Engineer: The target is a phosphoribulokinase/uridine kinase domain-containing protein from Alphaproteobacteria: MRVSQETKGFIATDALIDRLRARQDIRLIGIDGLPVSGKSTLADRLIKSFDADVIYLDDFVLPQNAWPEPIKPRFPFPYMRHAAFFEAVETLAQSGACRYQLYDWEAGALGPWKEIRLGEKLIVVEGVSALAERLAPLYDLKVWIESDAATTLQASLDRGVGAWERQWRDLFMPSVERYMETRPLERADIVVPGRGA

The starting nanobody is: QVQLQESGGGLVQAGGSLRLSCTASGRTSIIKSIGWFRQAPGKEREFVATVDWSDGSTDYADSVKGRFTISRDNAKNTVYLQMNSLKPEDTAVYYCAAERKSIFYPPGEYAYWGQGTQVTVSS

Backbone model:
């Protein structure tokens, strides 16, 4: 379903799931939103409801030994294998299948290969930048998870202060802000309320 | 994707003990830590305890230190909360939650949550 910009409204997760049960033509969904917005929660619901398979941006971490020195905020994110992420989604949409390497969190390195095929399961692409300009036209449905960025950052700081606080403040969030300048919400078909919204 | 299932809740007399379990399934290799939170009626959800999945380090809320012990059994993908010397103030729904290994998820943020288990401590 396509919602005009003037009538784009919030749709609860349960209502979205009900609408998807009526739509056999939706095979590839993009889910985007700010960090800690609830994207994973929607993805989990789709896995439970439809046996969906998921391409997570979080599986495309660039191993830290390959990060630029110095590393500075930008989009595409310098700490991610964004070219591989874009290629995986583009190849899936254009050719019906893709392969990509996961990130092995224990080894801090690239891990096993994963294959995804259209036609067998609902496929979800989930992550900050899923609705990037080059990817957005490829999806059958484009979902934005609305959240309060200030609430998200404050909740993170209130719960966890550690070695990553400087990187969150100086690298990750400024990089996400560069992505937000491309106005990904405007590319969405629907908005689902997330954290703080 | 990680799924969490709590068990072990129930009714117990003040001064008694109870052991909660949280079993993780799905993509457990991305778990950084598992913790317990609780929510009493009309109150905000509060942190109780956490254990790091890889190195076993633990942390506790001040209100439960010395009475509660969190532990893990990675072979069973299970975390336990041993609750001793229970007080009526411990009455709450107890949730387990998992922190994921991700630079897109801030430290101390829990991405996955169980459905909760009721603990009731009678006086």
């Amino acid at each position: 379903m396509r919602v005009s910009q003037e009538t784009k409204g919030f749709i609860a997760t349960d209502a979205l799931i009900d609408r998807l049960r009526a739509r056999q033509d939706i095979r590839l969904i993009g889910i985007d939103g700010l960090p800690v917005s609830g994207k994973s929660t929607l993805a989990d619901r789709l896995i439970k409801s439809f046996d969906a398979d998921v391409i997570y941006l979080d599986d495309f971490v660039l191993p830290q030994n390959a990060w630029p020195e110095p590393i500075k905020p930008r989009f595409p994110f310098p700490y991610m294998r964004h070219a591989a992420f874009f290629e995986a989604v583009e190849t899936l949409a254009q050719s019906g299948a893709c392969r990509y390497q996961l990130y092995d969190w224990e080894a801090g390195a690239l891990g096993p290969w994963k294959e995804i095929r259209l036609g067998e399961k609902l496929i979800v692409v989930e992550g900050v930048s899923a609705l990037a300009e080059r990817l957005a036209p490829l999806y059958d449905l484009k979902v934005w998870i609305e959240s309060d960025a200030a609430t998200t950052l404050q909740a993170s700081l209130d719960r966890g202060v550690g070695a990553w606080e400087r990187q969150w403040r100086d690298l990750f969030m400024p990089s996400v802000e560069r992505y937000m300048e491309t106005r990904p919400l405007e590319r969405a078909d629907i908005v689902v309320p997330g954290r703080g919204a | 994707q990680v799924q969490l299932q709590e068990s072990g809740g129930g009714l117990v007399q003040a001064g008694g003990s109870l052991r909660l379990s949280c079993t993780a399934s799905g993509r457990t290799s991305i778990i950084k830590s598992i913790g317990w939170f609780r929510q009493a009626p009309g109150k905000e959800r509060e942190f109780v305890a956490t254990v790091d999945w890889s190195d076993g380090s633990t942390d506790y809320a001040d209100s439960v230190k010395g009475r509660f012990t969190i532990s893990r059994d990675n072979a069973k993908n299970t975390v336990y909360l041993q609750m001793n010397s229970l007080k009526p103030e411990d009455t709450a729904v107890y949730y387990c939650a998992a922190e994921r290994k991700s630079i897109f998820y801030p430290p101390g943020e829990y991405a996955y949550w169980g459905q909760g288990t009721q603990v009731t401590v009678s006086s």

Where is the site?

Analyst: It spans target helices bearing D58, D59, R159, W168 and F172, strands bearing Y56 and L102, and loops bearing V36, Y79 and W105. Numbering is sequential along each chain, with no antibody scheme. All structures and binding outcomes here are computed, not measured.

Engineer: What does the replacement P106V in CDR3 do?

Analyst: It gives a far better predicted binder and becomes the parent, the design that further steps build on. The starting nanobody has no reliable placement, whereas V106 settles against target V36, S156 and W168. Valine's branched hydrocarbon probably suits this largely nonpolar patch, and removing proline may also free the backbone.

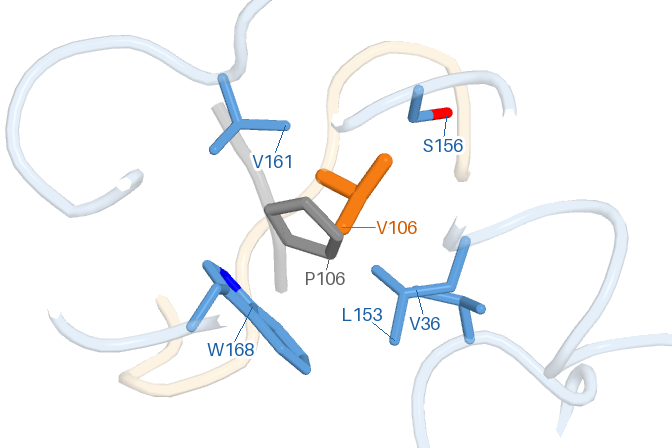
P106V near target V36, S156 and W168, with the old side chain gray, the new one orange and target residues blue. Throughout, dashed lines are the polar contacts of just the one model drawn; the discussion ignores those that don't recur across predictions.

Engineer: And R27S in CDR1 together with Y110R in CDR3?

Analyst: The pair is expected to reduce affinity sharply, so the parent stays. Binder R27 forms a salt bridge with target D59 and rests on target L102, while binder Y110 only grazes target T41. The variant cannot be placed reliably. Serine's short reach is a plausible cause, but either replacement could be responsible.

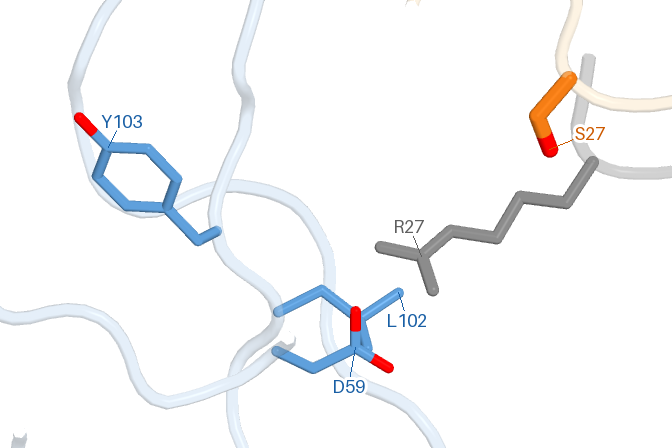
R27S with target D59, L102 and Y103.

Engineer: What about K101T in CDR3?

Analyst: It is a much poorer predicted binder and is dropped. Binder K101 lies against target W105, and with threonine the binding mode becomes uncertain. Lysine's long chain can cover an indole ring in a way threonine probably cannot.

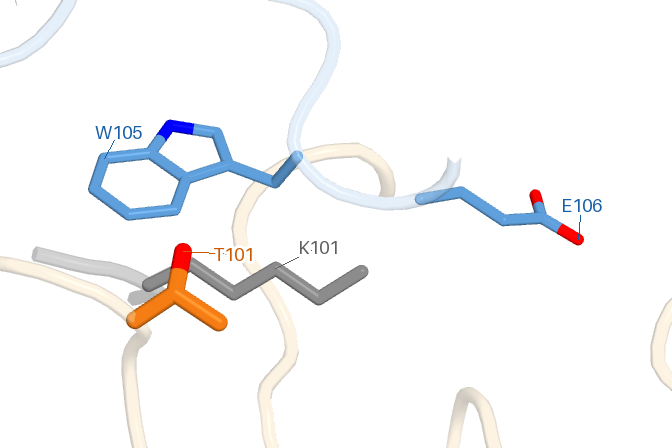
K101T with target W105 and E106.

Engineer: How does R27K fare?

Analyst: It is expected to reduce affinity greatly and is not kept. Lysine retains the charge, yet no dependable complex emerges. Arginine's broad, flat end may fit around target D59 and L102 in a way that charge alone cannot reproduce.

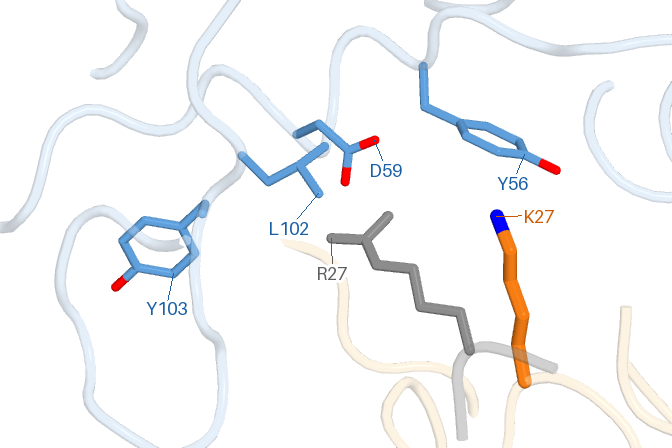
R27K with target Y56, D59, L102 and Y103.

Engineer: What comes of P107M in CDR3?

Analyst: Predicted affinity is about the same, and the parent stands. Binder P107 has no consistent partner, while M107 hydrogen-bonds through its backbone to target R159. Elsewhere, binder I103 gains contact with target W67, and binder E109 stops packing against target R195. These shifts may offset each other.

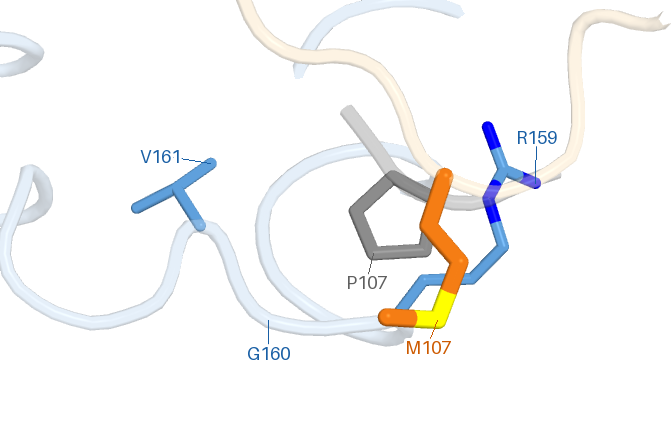
P107M with target R159, G160 and V161.

Engineer: And S102Y in CDR3?

Analyst: That makes a far poorer predicted binder, so serine stays. Binder S102 hydrogen-bonds to target D58, and the tyrosine variant finds no convincing fit. The ring probably crowds the spot and carries the hydroxyl too far out.

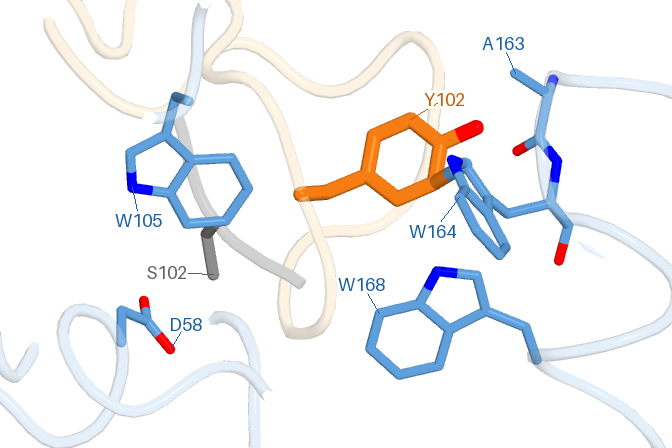
S102Y with target D58, W105 and W168.

Engineer: What happens with I103A and Y110A, both in CDR3?

Analyst: Together they are expected to reduce affinity steeply and are discarded. Binder I103 nestles among target V61, Y79, M80 and F172, whereas binder Y110 just brushes target T41. With both shortened, the placement is unreliable. Emptying that hydrophobic pocket is the likelier cause, though this step cannot separate them.

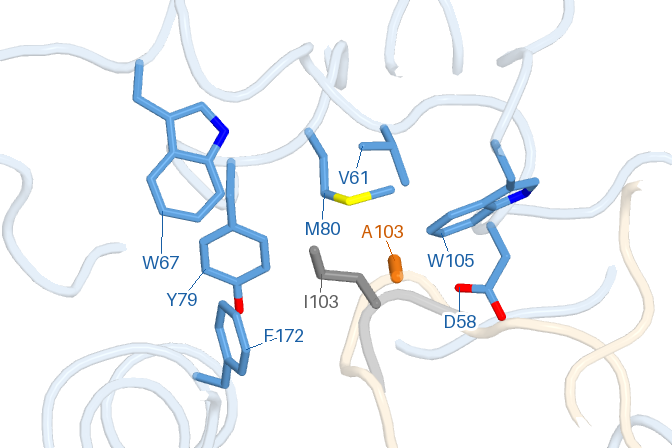
I103A with target V61, Y79, M80 and F172.

Engineer: What about Y110F alone?

Analyst: Predicted affinity is essentially unchanged, and the parent keeps tyrosine. Either ring only skims target T41, so the hydroxyl appears dispensable.

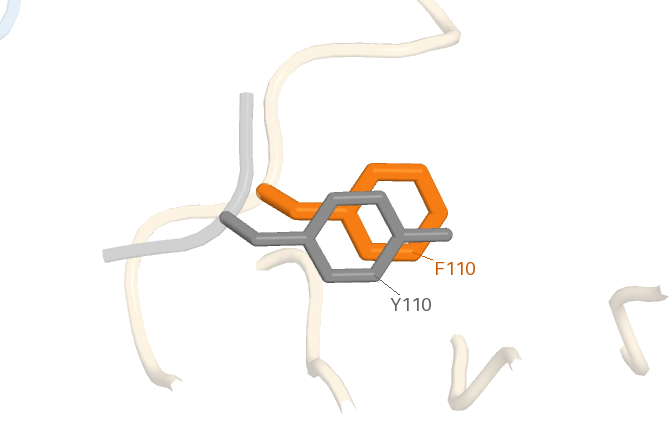
Y110F, with no target residue close enough to be drawn.

Engineer: How does R100T in CDR3 turn out?

Analyst: It is a much poorer predicted binder and is set aside. Binder R100 forms a salt bridge with target D59, and without it the complex is ill defined. Short, neutral threonine presumably leaves this acidic patch without its partner.

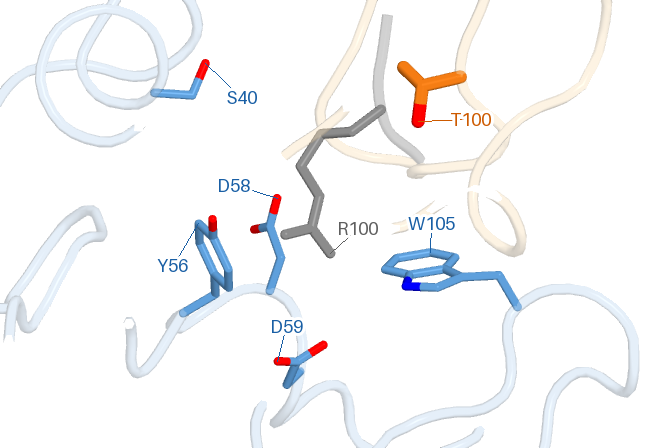
R100T with target Y56, D58 and D59.

Engineer: And A111L in CDR3?

Analyst: It is expected to reduce affinity, though less severely, and alanine stays. Binder A111 sits against target S40, while the leucine variant has no trustworthy placement. There may be room beside that helix for little more than a methyl group.

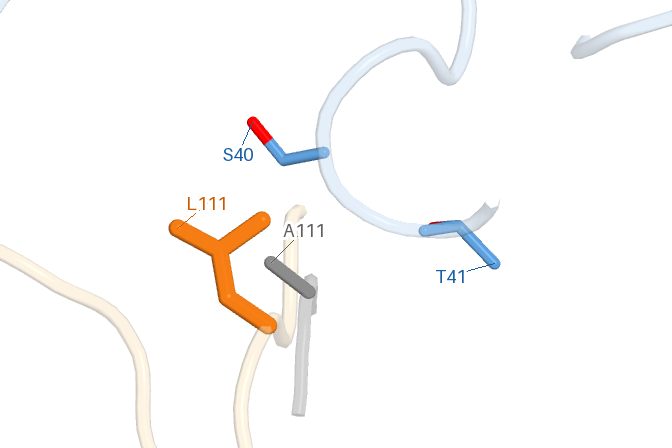
A111L with target S40 and T41.

Engineer: What if R100Y and S102Y come together?

Analyst: The result is a far poorer predicted binder, also dropped. Tyrosines displace the side chains that form the salt bridge to target D59 and the hydrogen bond to target D58, and no clear binding mode remains. S102Y is already damaging alone, so the share of R100Y is unknown.

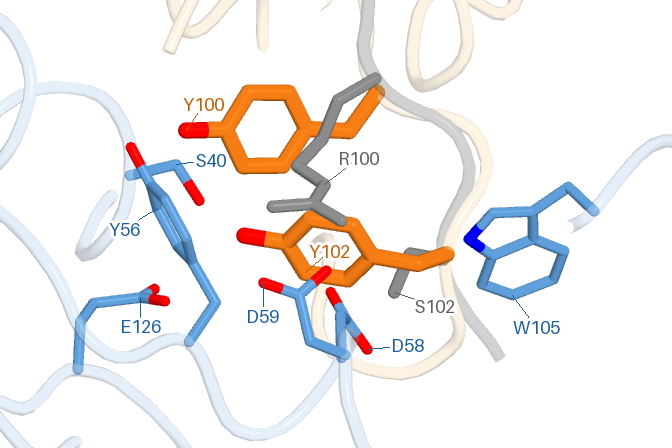
R100Y and S102Y laid onto the parent's pose, with target Y56, D58, D59 and W105.

Engineer: What does R27Y do?

Analyst: It is expected to enhance affinity and becomes the parent. Binder Y27 gives up the salt bridge to target D59 but keeps contact with target L102, spreads onto target Y103 and P112, and hydrogen-bonds to the Y103 backbone. Binder S29 gains hydrogen bonds to target D104 and the W105 backbone, and binder Q1 to the backbone of target V54, although binder I103 loses touch with target V61. Given the lysine result, position 27 seems to reward a broad, flat group more than a charge.

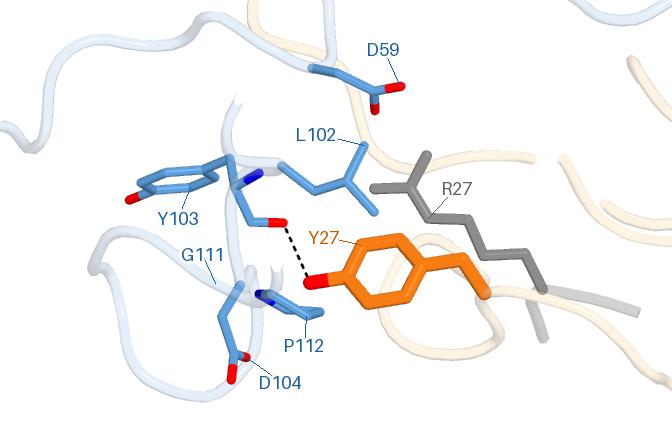
R27Y with target D59, L102, Y103 and P112.

Engineer: And F104Y in CDR3?

Analyst: It yields a better predicted binder and is carried forward. Binder F104 sits among target P35, W168, F172 and V176. Tyrosine keeps those neighbors, adds target Y79 and V128, and hydrogen-bonds to Y79, while binder V106 slips off target S156. The hydroxyl probably helps because it finds a polar partner in an otherwise greasy pocket.

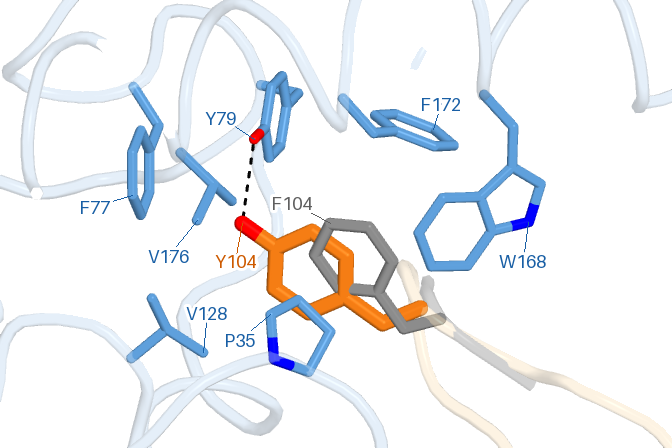
F104Y with target P35, Y79, V128, W168, F172 and V176.

Engineer: What about P107K with Y112T, both in CDR3?

Analyst: The pair is expected to enhance affinity, and both enter the parent. Unlike the unengaged proline, binder K107 makes a backbone-to-backbone hydrogen bond with target G160. Binder Y112 lies against target D44 and hydrogen-bonds to target Y56, whereas T112 merely grazes D44. Binder Y105 now meets target V161 and binder V106 meets target S156 and R159, while binder I103 loses target W67. The loop may seat better, but neither replacement can be credited alone, and methionine at 107 also forms a backbone bond without a predicted gain.

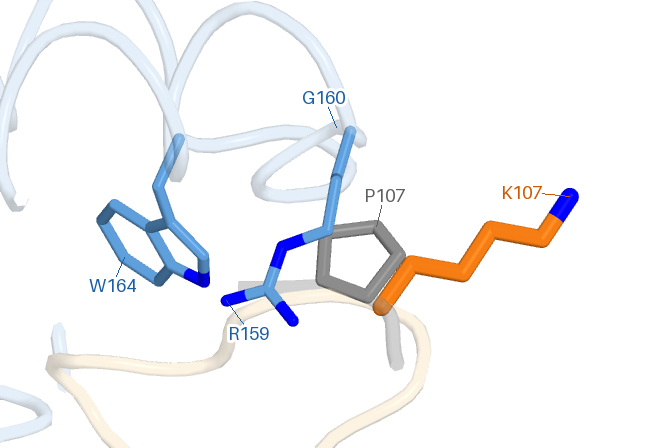
P107K with target R159, G160 and W164.

Engineer: How does E109D in CDR3 compare?

Analyst: It is a comparable predicted binder, and glutamate stays. Binder E109 touches target V36 and R159 and forms salt bridges with target R159 and R195. The shorter aspartate keeps only the R195 bridge. The contacts do not explain why that costs so little.

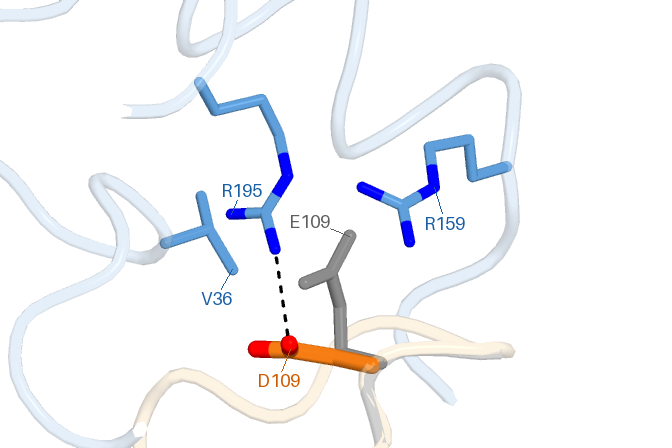
E109D with target V36, R159 and R195.

Engineer: And Y105W in CDR3?

Analyst: It is expected to leave affinity much as it is, so it is not adopted. Binder Y105 rests on target V161. Tryptophan also reaches target G162, and binder K107 comes to lie against target G160, but the extra coverage apparently adds little.

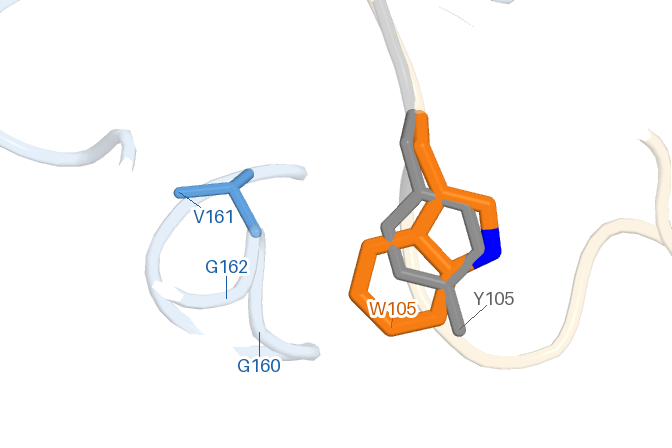
Y105W with target G160, V161 and G162.

Engineer: Which design is best overall?

Analyst: The one carrying R27Y, F104Y, P106V, P107K and Y112T. It is a far better predicted binder than the start, with a confidently modelled interface: QVQLQESGGGLVQAGGSLRLSCTASGYTSIIKSIGWFRQAPGKEREFVATVDWSDGSTDYADSVKGRFTISRDNAKNTVYLQMNSLKPEDTAVYYCAAERKSIYYVKGEYATWGQGTQVTVSS

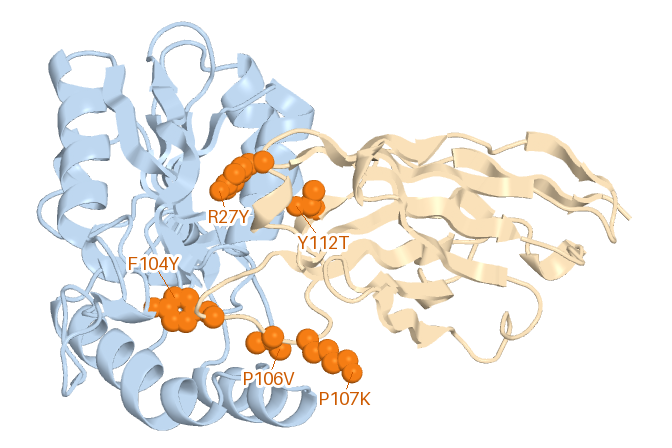
The whole final complex, with the target pale blue, the binder pale orange and side chains that differ from the start as orange spheres.

Engineer: What does this target want from a binder?

Analyst: The predictions favor a CDR3 that pairs hydrophobic filling with well-placed polar groups. Binder I103 fills the pocket at target M80 and F172, Y104 adds a ring that hydrogen-bonds to target Y79, and V106 covers target V36 and W168. Binder R100 and the small S102 serve target D58 and D59, the long K101 lies on target W105, and an acid at 109 meets target R195. In CDR1, they favor tyrosine at 27 against the target's L102 strand.

Binder positions 105 and 110 tolerate the aromatic swaps tried, and lysine at 107 is favored as tested, together with threonine at 112. The predictions argue against bulk at binder 102 or 111, shortening 100, 101 or probably 103, and treating lysine as a stand-in for arginine at 27.